The starting design was a 65-residue minibinder that laid its first helix and its third and fourth strands against an SRPBCC domain-containing protein from unclassified Halobacteriales. All structures and binding effects described here were computed, and none was measured.

Target sequence: MVALRLVGTPRRPRVTYISRRRRSAVTWHLRAETTVGASPSVVWSVLVDVESYPEWNPVLRVRGDLAEGERLWALLIDRDLPPTPFRPAVTRVDPGRELRWRTTFPLGTVTAEHSFRMEPAPEGTRFVQSEWFEGSLVDPVLRRLSGSVRRVFDRMNEAMAVRAPHLADADDTEG

Starting binder: MTAAEKAMADLVDFLKEDGYTAEMYINEEKNAVSARATRDGVTYELTILLVDEDDNVAFDVREIK

The predicted pose of the binder on its target:
Amino acid sequence: MVALRLVGTPRRPRVTYISRRRRSAVTWHLRAETTVGASPSVVWSVLVDVESYPEWNPVLRVRGDLAEGERLWALLIDRDLPPTPFRPAVTRVDPGRELRWRTTFPLGTVTAEHSFRMEPAPEGTRFVQSEWFEGSLVDPVLRRLSGSVRRVFDRMNEAMAVRAPHLADADDTEG
Amino acid sequence: MTAAEKAMADLVDFLKEDGYTAEMYINEEKNAVSARATRDGVTYELTILLVDEDDNVAFDVREIK
């Protein structure tokens, strides 16, 4: 029995979308999604428990308060990249539906807005990571790095799809 | 303590939580705040290149041979 993916028709079982909106302001949109066999509320609880990320999340560490307007520390720790710190500001907290944050780099070079979205689905939750990039350096940077960014999204999505159902099964079985 | 020094001190603490051995220093060659961070035998130098008026930060990260 093979696990089915409901999204994506490429050779890989995922969907990635890249968009350019206008010539004077380059906007990229990277998107990856997966189906998670747990409810949106369970997926949300895993997502916002940043202190537990070392137990399951192979690519991201987060420190700080996930409240709108708060600044966080974040660290990309993908094995094939150097550790990459960044300082997002939380822009939206909609429990069970969406967490958003925005990272702004100096001098208008890059602004990146990241979204984690949970949508109900027959098998549980459609978990979507999206990031929109704007800025003077976005095109040359993402032309080189978009593949690595997609891999990071995919690795976290795969880890969520493992972590959340285990928590749901343990809670349901025991109680 | 400057904004860059405070930011790097926080980052060093965060790196230590993820299992790095890390230490910040004033990098006189680059006239900047840096840290060395080591994990699994690989050492990186992280440098704060710029902190703007809104506390947005640009980092440089490179492996030390």
């Amino acid at each position: 029995m093979v696990a089915l993916r409901l999204v994506g028709t490429p050779r890989r079982p995922r969907v990635t979308y890249i968009s350019r909106r206008r010539r004077s302001a380059v906007t990229w949109h990277l998107r990856a999604e997966t189906t998670v066999g747990a409810s949106p509320s369970v997926v949300w609880s895993v997502l916002v428990d940043v202190e537990s990320y070392p137990e399951w999340n192979p690519v991201l560490r987060v420190r700080g308060d996930l409240a709108e307007g708060e600044r966080l520390w974040a660290l990309l720790i993908d094995r094939d990249l150097p550790p990459t710190p960044f300082r997002p500001a939380v822009t939206r907290v909609d429990p069970g539906r969406e967490l958003r944050w925005r990272t702004t780099f100096p001098l208008g070079t890059v602004t990146a807005e990241h979204s984690f979205r949970m949508e109900p689905a027959p098998e549980g939750t459609r978990f979507v990571q999206s990031e929109w990039f704007e800025g003077s350096l976005v095109d040359p940077v993402l032309r080189r790095l978009s593949g690595s960014v997609r891999r990071v999204f995919d690795r976290m999505n795969e880890a969520m799809a493992v972590r959340a159902p285990h928590l749901a099964d343990a809670d349901d079985t025991e109680g | 303590m400057t904004a860059a020094e405070k930011a790097m001190a926080d980052l060093v603490d965060f790196l230590k939580e993820d299992g790095y051995t890390a230490e910040m220093y004033i990098n006189e060659e680059k006239n900047a705040v840096s840290a060395r961070a080591t994990r699994d035998g690989v050492t990186y130098e992280l440098t704060i290149l710029l902190v703007d008026e809104d506390d947005n930060v640009a980092f440089d990260v490179r492996e030390i041979k």

On the helix, binder F14 lay across target R61, V62, R63, W73, A74 and L75, with binder D13, E17 and D18 forming salt bridges to the arginines. The binder's strands covered the target's P82, P83, P85 and P106, while binder residues 54 to 56 hydrogen-bonded to target R71. Each variant was made from, and compared with, the parent sequence, meaning the best design up to that point.

With D52I+V61M, predicted affinity was much lower. On strand 4, M61 reached beyond the valine's partner, target P82, to P83 and T84, and on strand 3, I52 settled against target P106, which the aspartate had only grazed. Binder L50 lost target L107, and hydrogen bonds shifted nearby. The broader contact brought no net benefit, for reasons that remained unclear.

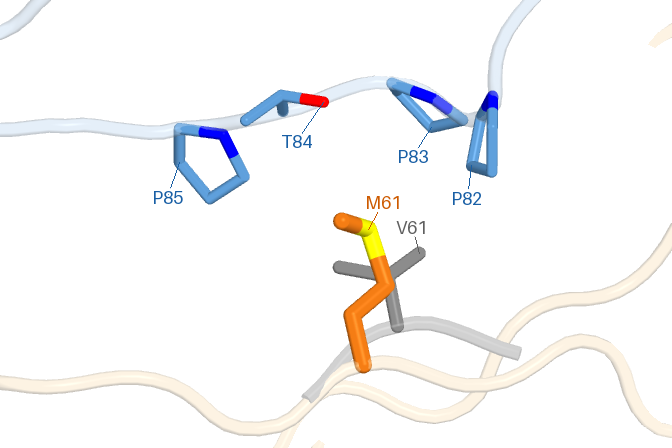
V61M beside target P82, P83, T84 and P85, with the old side chain gray, the new one orange and target residues blue. Only one of the repeated predictions is pictured each time, with dashes for its possible hydrogen bonds; some don't hold up in repeat predictions, and the text doesn't count them.

V57L+F59V, both on strand 4, was predicted to improve binding. V57 had only skimmed the target, whereas the longer leucine rested against target W73 and R87. V59 kept the phenylalanine's contact with target P85 but gave up W73. Leucine may have filled space that the smaller neighbor freed, so the two could have worked together. This variant became the parent sequence.

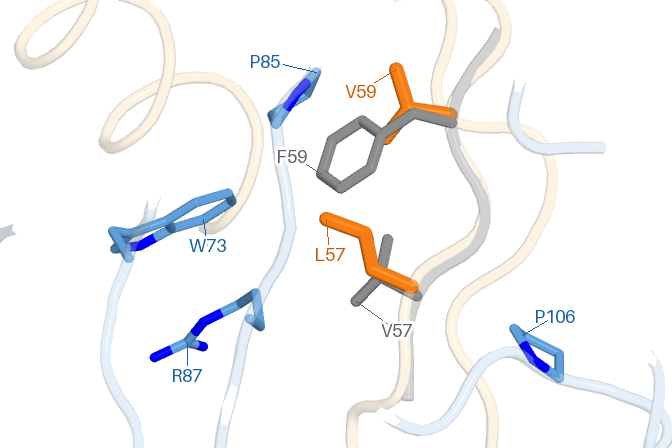
V57L+F59V with target W73, P85, R87 and P106.

L50V+A58L left predicted affinity about the same and was not kept. The shorter V50 on strand 3 held target P106 but no longer reached L107, while L58 on strand 4 met P106 just as alanine had. This patch may tolerate different aliphatic sizes, or the two effects may have cancelled.

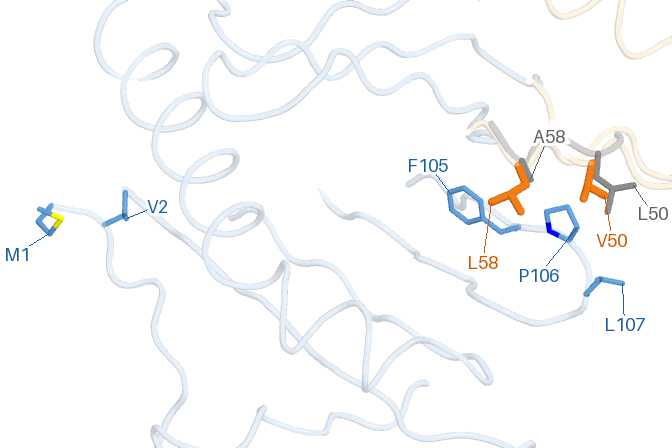
L50V+A58L near target F105, P106 and L107.

Y44I+A58P was predicted to impair binding severely. The complex could not be modelled reliably, so the new contacts were unknown. Previously, Y44 on strand 3 had covered target P82 and P83, and A58 had touched target P106. Aromatic rings suit proline surfaces, and proline in a strand removes a backbone hydrogen-bond donor, so either mutation could have been responsible.

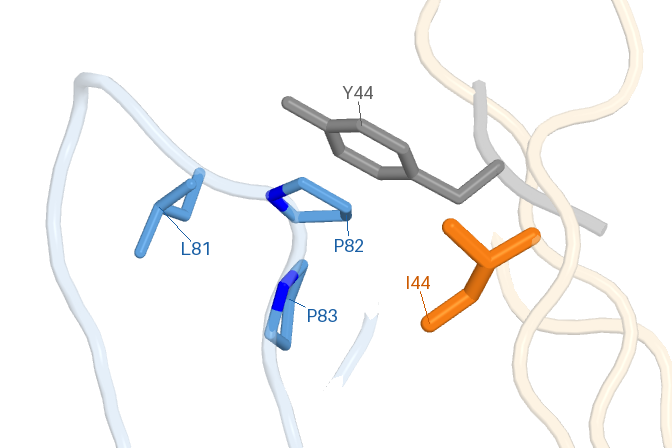
Y44I near target L81, P82 and P83.

Predicted affinity was far lower for F14Y+Y20W. Y14 hydrogen-bonded to the backbone of target R61 and V62, but lost the phenylalanine's nonpolar contact with V62 and A74. W20, in the loop after the helix, touched target P83 as tyrosine had. Burying a hydroxyl may have cost more than its bonds repaid, or the indole may have been too bulky.

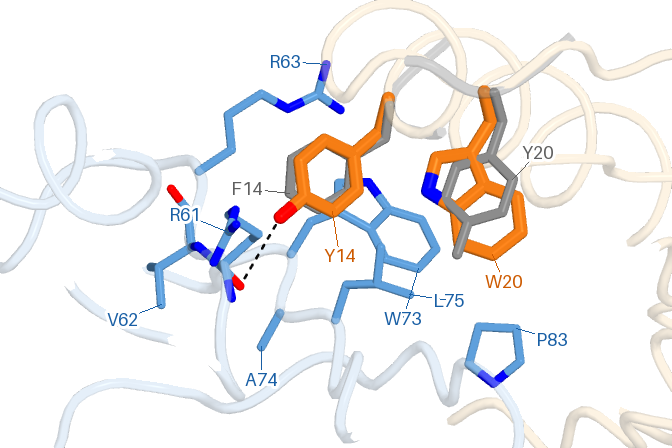
F14Y+Y20W with target R61, V62, R63, W73, A74, L75 and P83, the old binder overlaid on the new pose.

F14V+V59F lowered predicted affinity. Valine retained only target R63 and W73 from the broad surface the ring had covered, which probably left a hollow under the helix. Restoring F59 recovered its contact with target W73, but this was no net remedy and may have crowded binder L57.

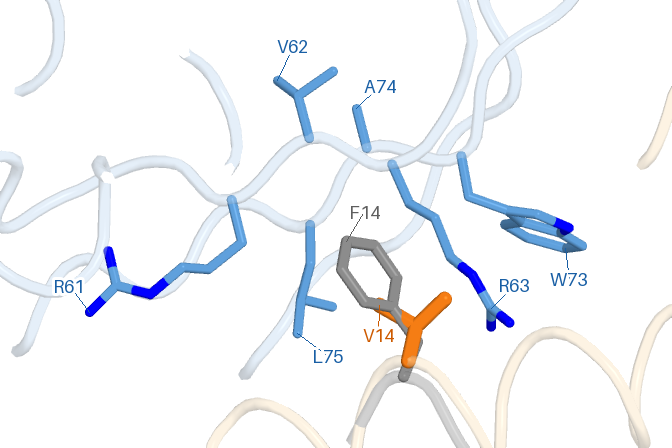
F14V facing target R61, V62, R63, W73, A74 and L75.

For D54L+N56Q, the prediction was a large drop in affinity. Loop residue 54 kept its backbone hydrogen bond to target R71, but leucine removed a negative charge near that arginine. Q56 on strand 4 touched target T104 and lost the asparagine's contact with P106. Binder D55 also lost its backbone bond to R71, suggesting that this turn fitted better with short polar residues.

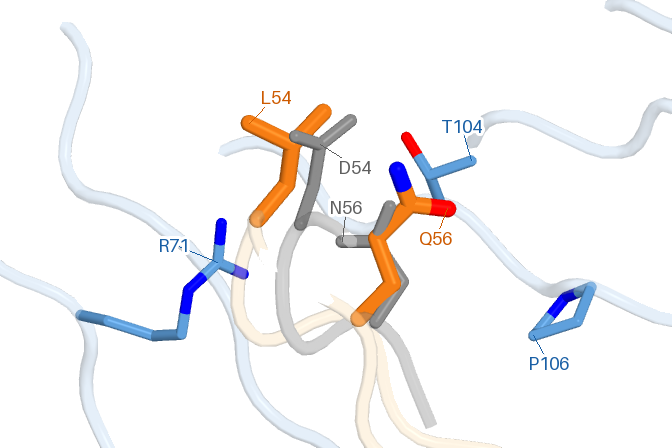
D54L+N56Q with target R71, T104 and P106.

L11H+L15I, both in the helix, was predicted to impair binding substantially. H11 hydrogen-bonded to the backbone of target P83 and stayed on P85, but abandoned the leucine's contact with W73. I15 still met target L75. A polar ring probably suited this greasy surface poorly, and isoleucine is also less favorable in a helix than leucine.

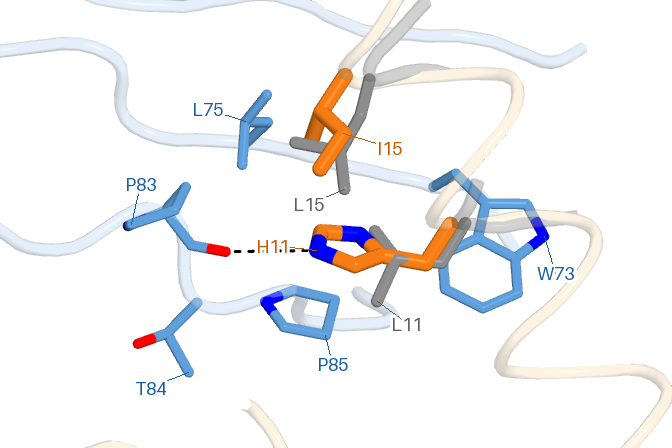
L11H+L15I among target W73, L75, P83, T84 and P85.

F14S+D52M gave a much lower predicted affinity. Serine replaced all of the ring's nonpolar contacts with a hydrogen bond to target R63, while M52, like the aspartate, scarcely reached target P106. The binder shifted, and its L50 came away from target P106 and L107. Losing the helix's anchor plausibly unsettled the wider interface.

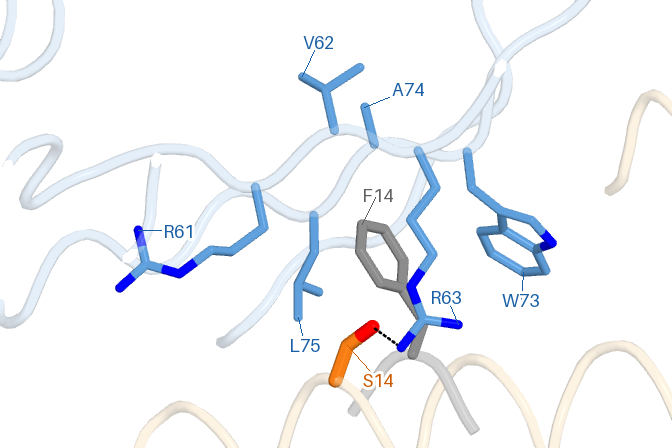
F14S opposite target R61, V62, R63, W73, A74 and L75.

Predicted affinity was lower with F14I+A58I. Isoleucine at 14 reached target R63, W73 and L75 but not R61, V62 or A74. I58 kept the alanine's contact with target P106, while binder V61 lost target P82. Hydrophobicity alone seemed insufficient at 14, where a branched chain cannot reproduce a flat ring.

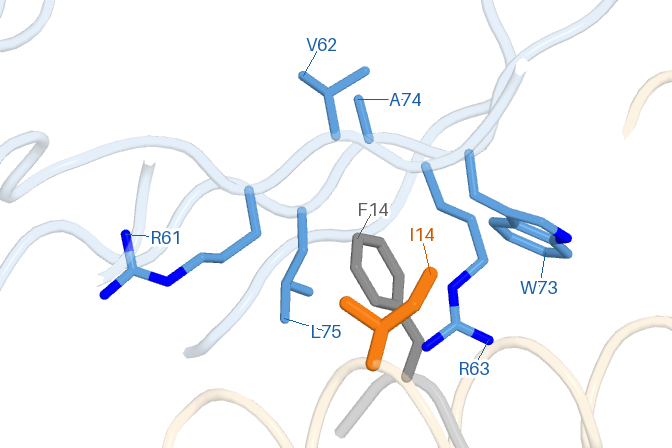
F14I beside target R61, V62, R63, W73, A74 and L75.

E17Q+Y20F raised predicted affinity. Q17 in the helix gave up the salt bridge to target R63 and hardly met it at all, while F20 kept the tyrosine's contact with target P83. Binder D18 gained side-chain contact with target R61. Exposed salt bridges often contribute little, and dropping the hydroxyl may have suited the nonpolar proline. Both mutations entered the parent sequence.

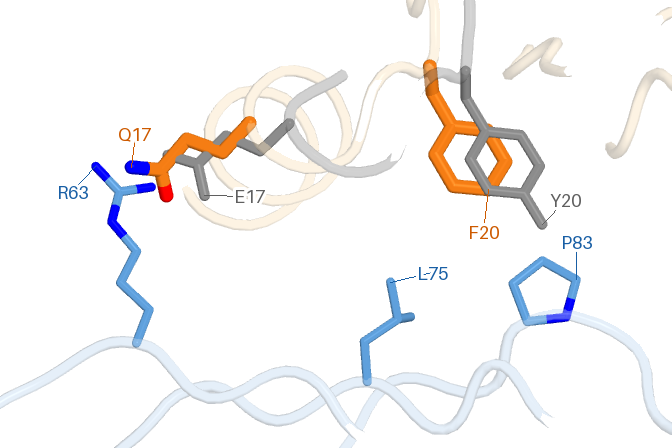
E17Q+Y20F with target R63, L75 and P83.

D10W+Q17E was predicted to impair binding greatly. W10 in the helix added target R63 to the aspartate's contact with W73, and E17 restored the salt bridge to R63. Binder L50 lost target L107. These contacts did not readily explain the drop, although the indole may have crowded the region next to binder F14.

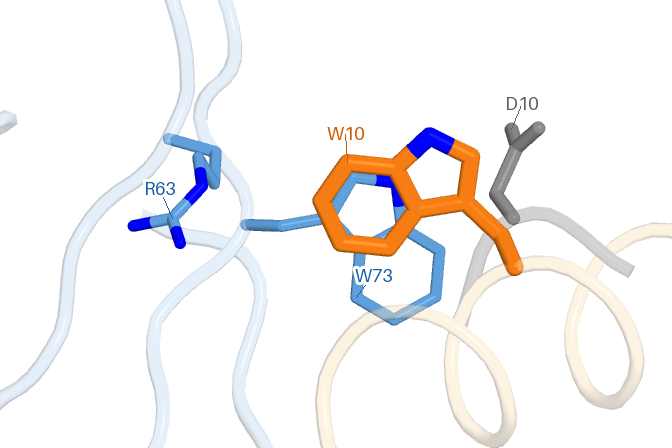
D10W against target R63 and W73.

L46Y+D55N came out with higher predicted affinity and became the parent sequence. On strand 3, Y46 preserved the leucine's contact with target P85 and added a hydrogen bond to the backbone of P83, which binder V61 ceased to touch. N55 kept the aspartate's backbone bond to target R71. The tyrosine offered the more visible explanation, but the mutations were not tested apart.

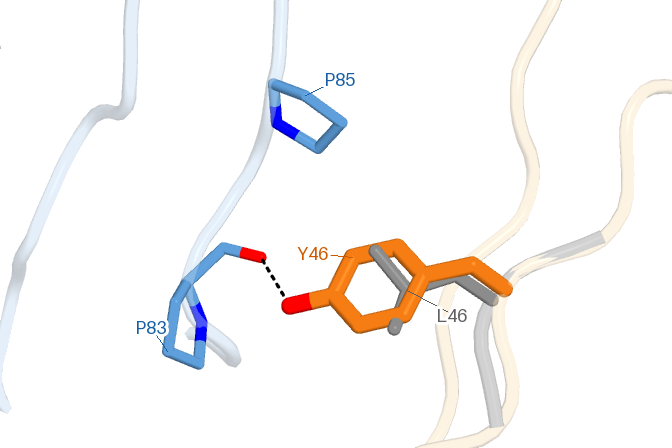
L46Y with target P83 and P85.

Under F14L+L50E, predicted affinity fell sharply. Leucine at 14 kept target R61, W73, A74 and L75 but lost R63. E50 left target L107 and only brushed P106. Since an earlier variant had lost L107 without an overall penalty, the likelier causes were a charge beside this nonpolar loop, the missing aromatic ring, or both.

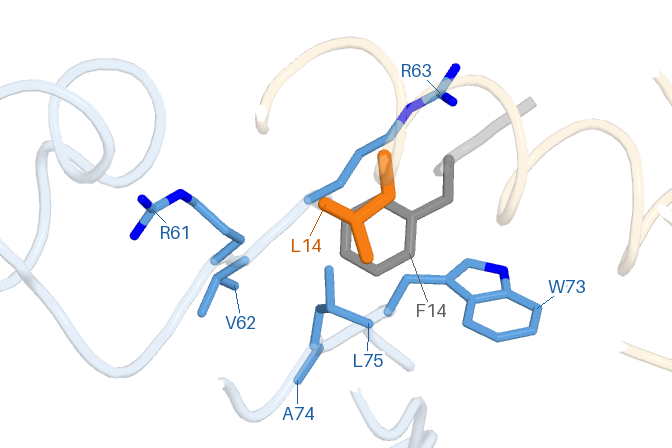
F14L near target R61, V62, R63, W73, A74 and L75.

D52Q+L57K was predicted to weaken binding considerably. K57 lost the leucine's contacts with target W73 and R87, and neither it nor Q52 engaged the target consistently. Binder L50 and N56 also slipped off target P106. Position 52 had made little contact before, so placing a positive lysine near target R87 was the more plausible cause.

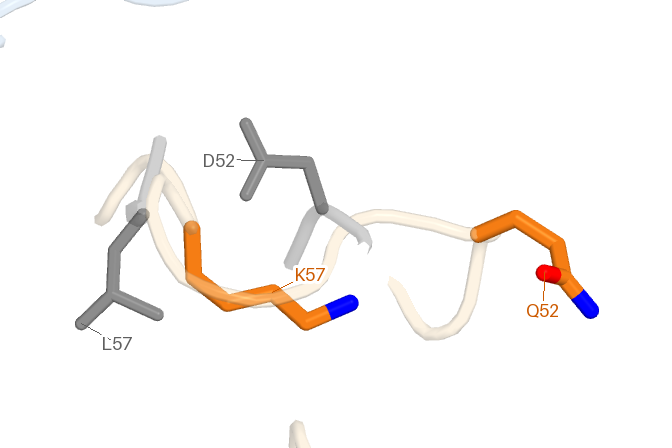
D52Q+L57K, with the old binder overlaid on the new pose and no target residue close enough to draw.

D10N+F14V led to far lower predicted affinity. N10 touched target W73 as the aspartate had, while V14 retained target R63, W73 and L75 but lost R61 and A74. The smaller side chain again probably underfilled the site, and removing a negative charge near target R63 may have added to the cost.

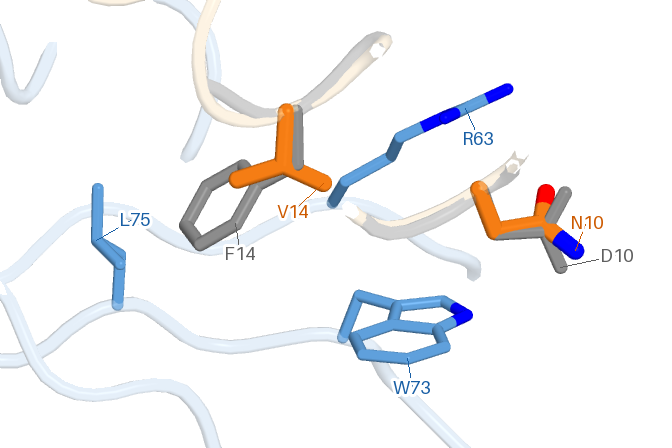
D10N+F14V with target R63, W73 and L75, the old binder overlaid on the new pose.

The best design overall carried E17Q+Y20F+L46Y+D55N+V57L+F59V. Its predicted affinity was much higher than that of the starting design, and its interface was modelled with confidence.

Final binder: MTAAEKAMADLVDFLKQDGFTAEMYINEEKNAVSARATRDGVTYEYTILLVDEDNNLAVDVREIK

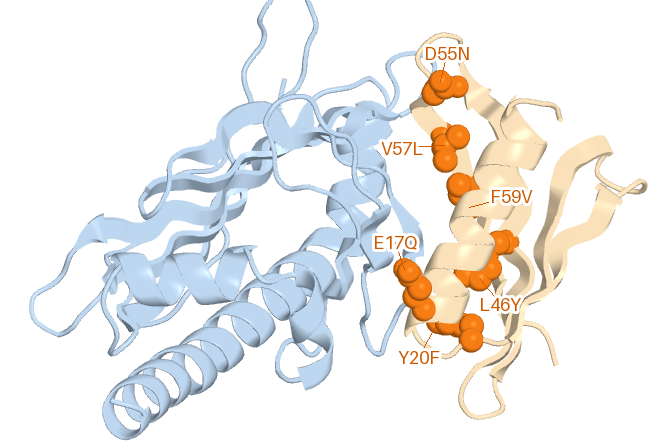
The whole final complex, with the target pale blue, the binder pale orange and side chains that differ from the start as orange spheres.

The predictions favored a well-fitted nonpolar surface centered on target W73, L75 and the nearby prolines, though paired mutations made each single preference an inference. Phenylalanine at binder position 14 was the best-supported choice, since every variant replacing it with tyrosine, an aliphatic residue or serine had lower predicted affinity. Leucines at binder 11 and 15 flanked it, and L57 with a small V59 covered target W73, R87 and P85.

Target P82, P83 and P85 appeared to suit aromatics: binder F20, Y44 and Y46, the last also bonding to the target backbone. Target P106 and L107 were best met by aliphatic side chains at binder 50 and 58, and target R71 by a short polar turn at binder 54 to 56. Binder D18 kept its salt bridge to target R61, whereas the bridge from binder 17 to target R63 was dispensable.

The predictions argued against charge at binder 50, lysine at 57, histidine at 11, proline in strand 4 and tryptophan at 10 or 20. Extra hydrogen bonds and salt bridges were a poor guide to predicted affinity, especially when they came at the expense of nonpolar fit.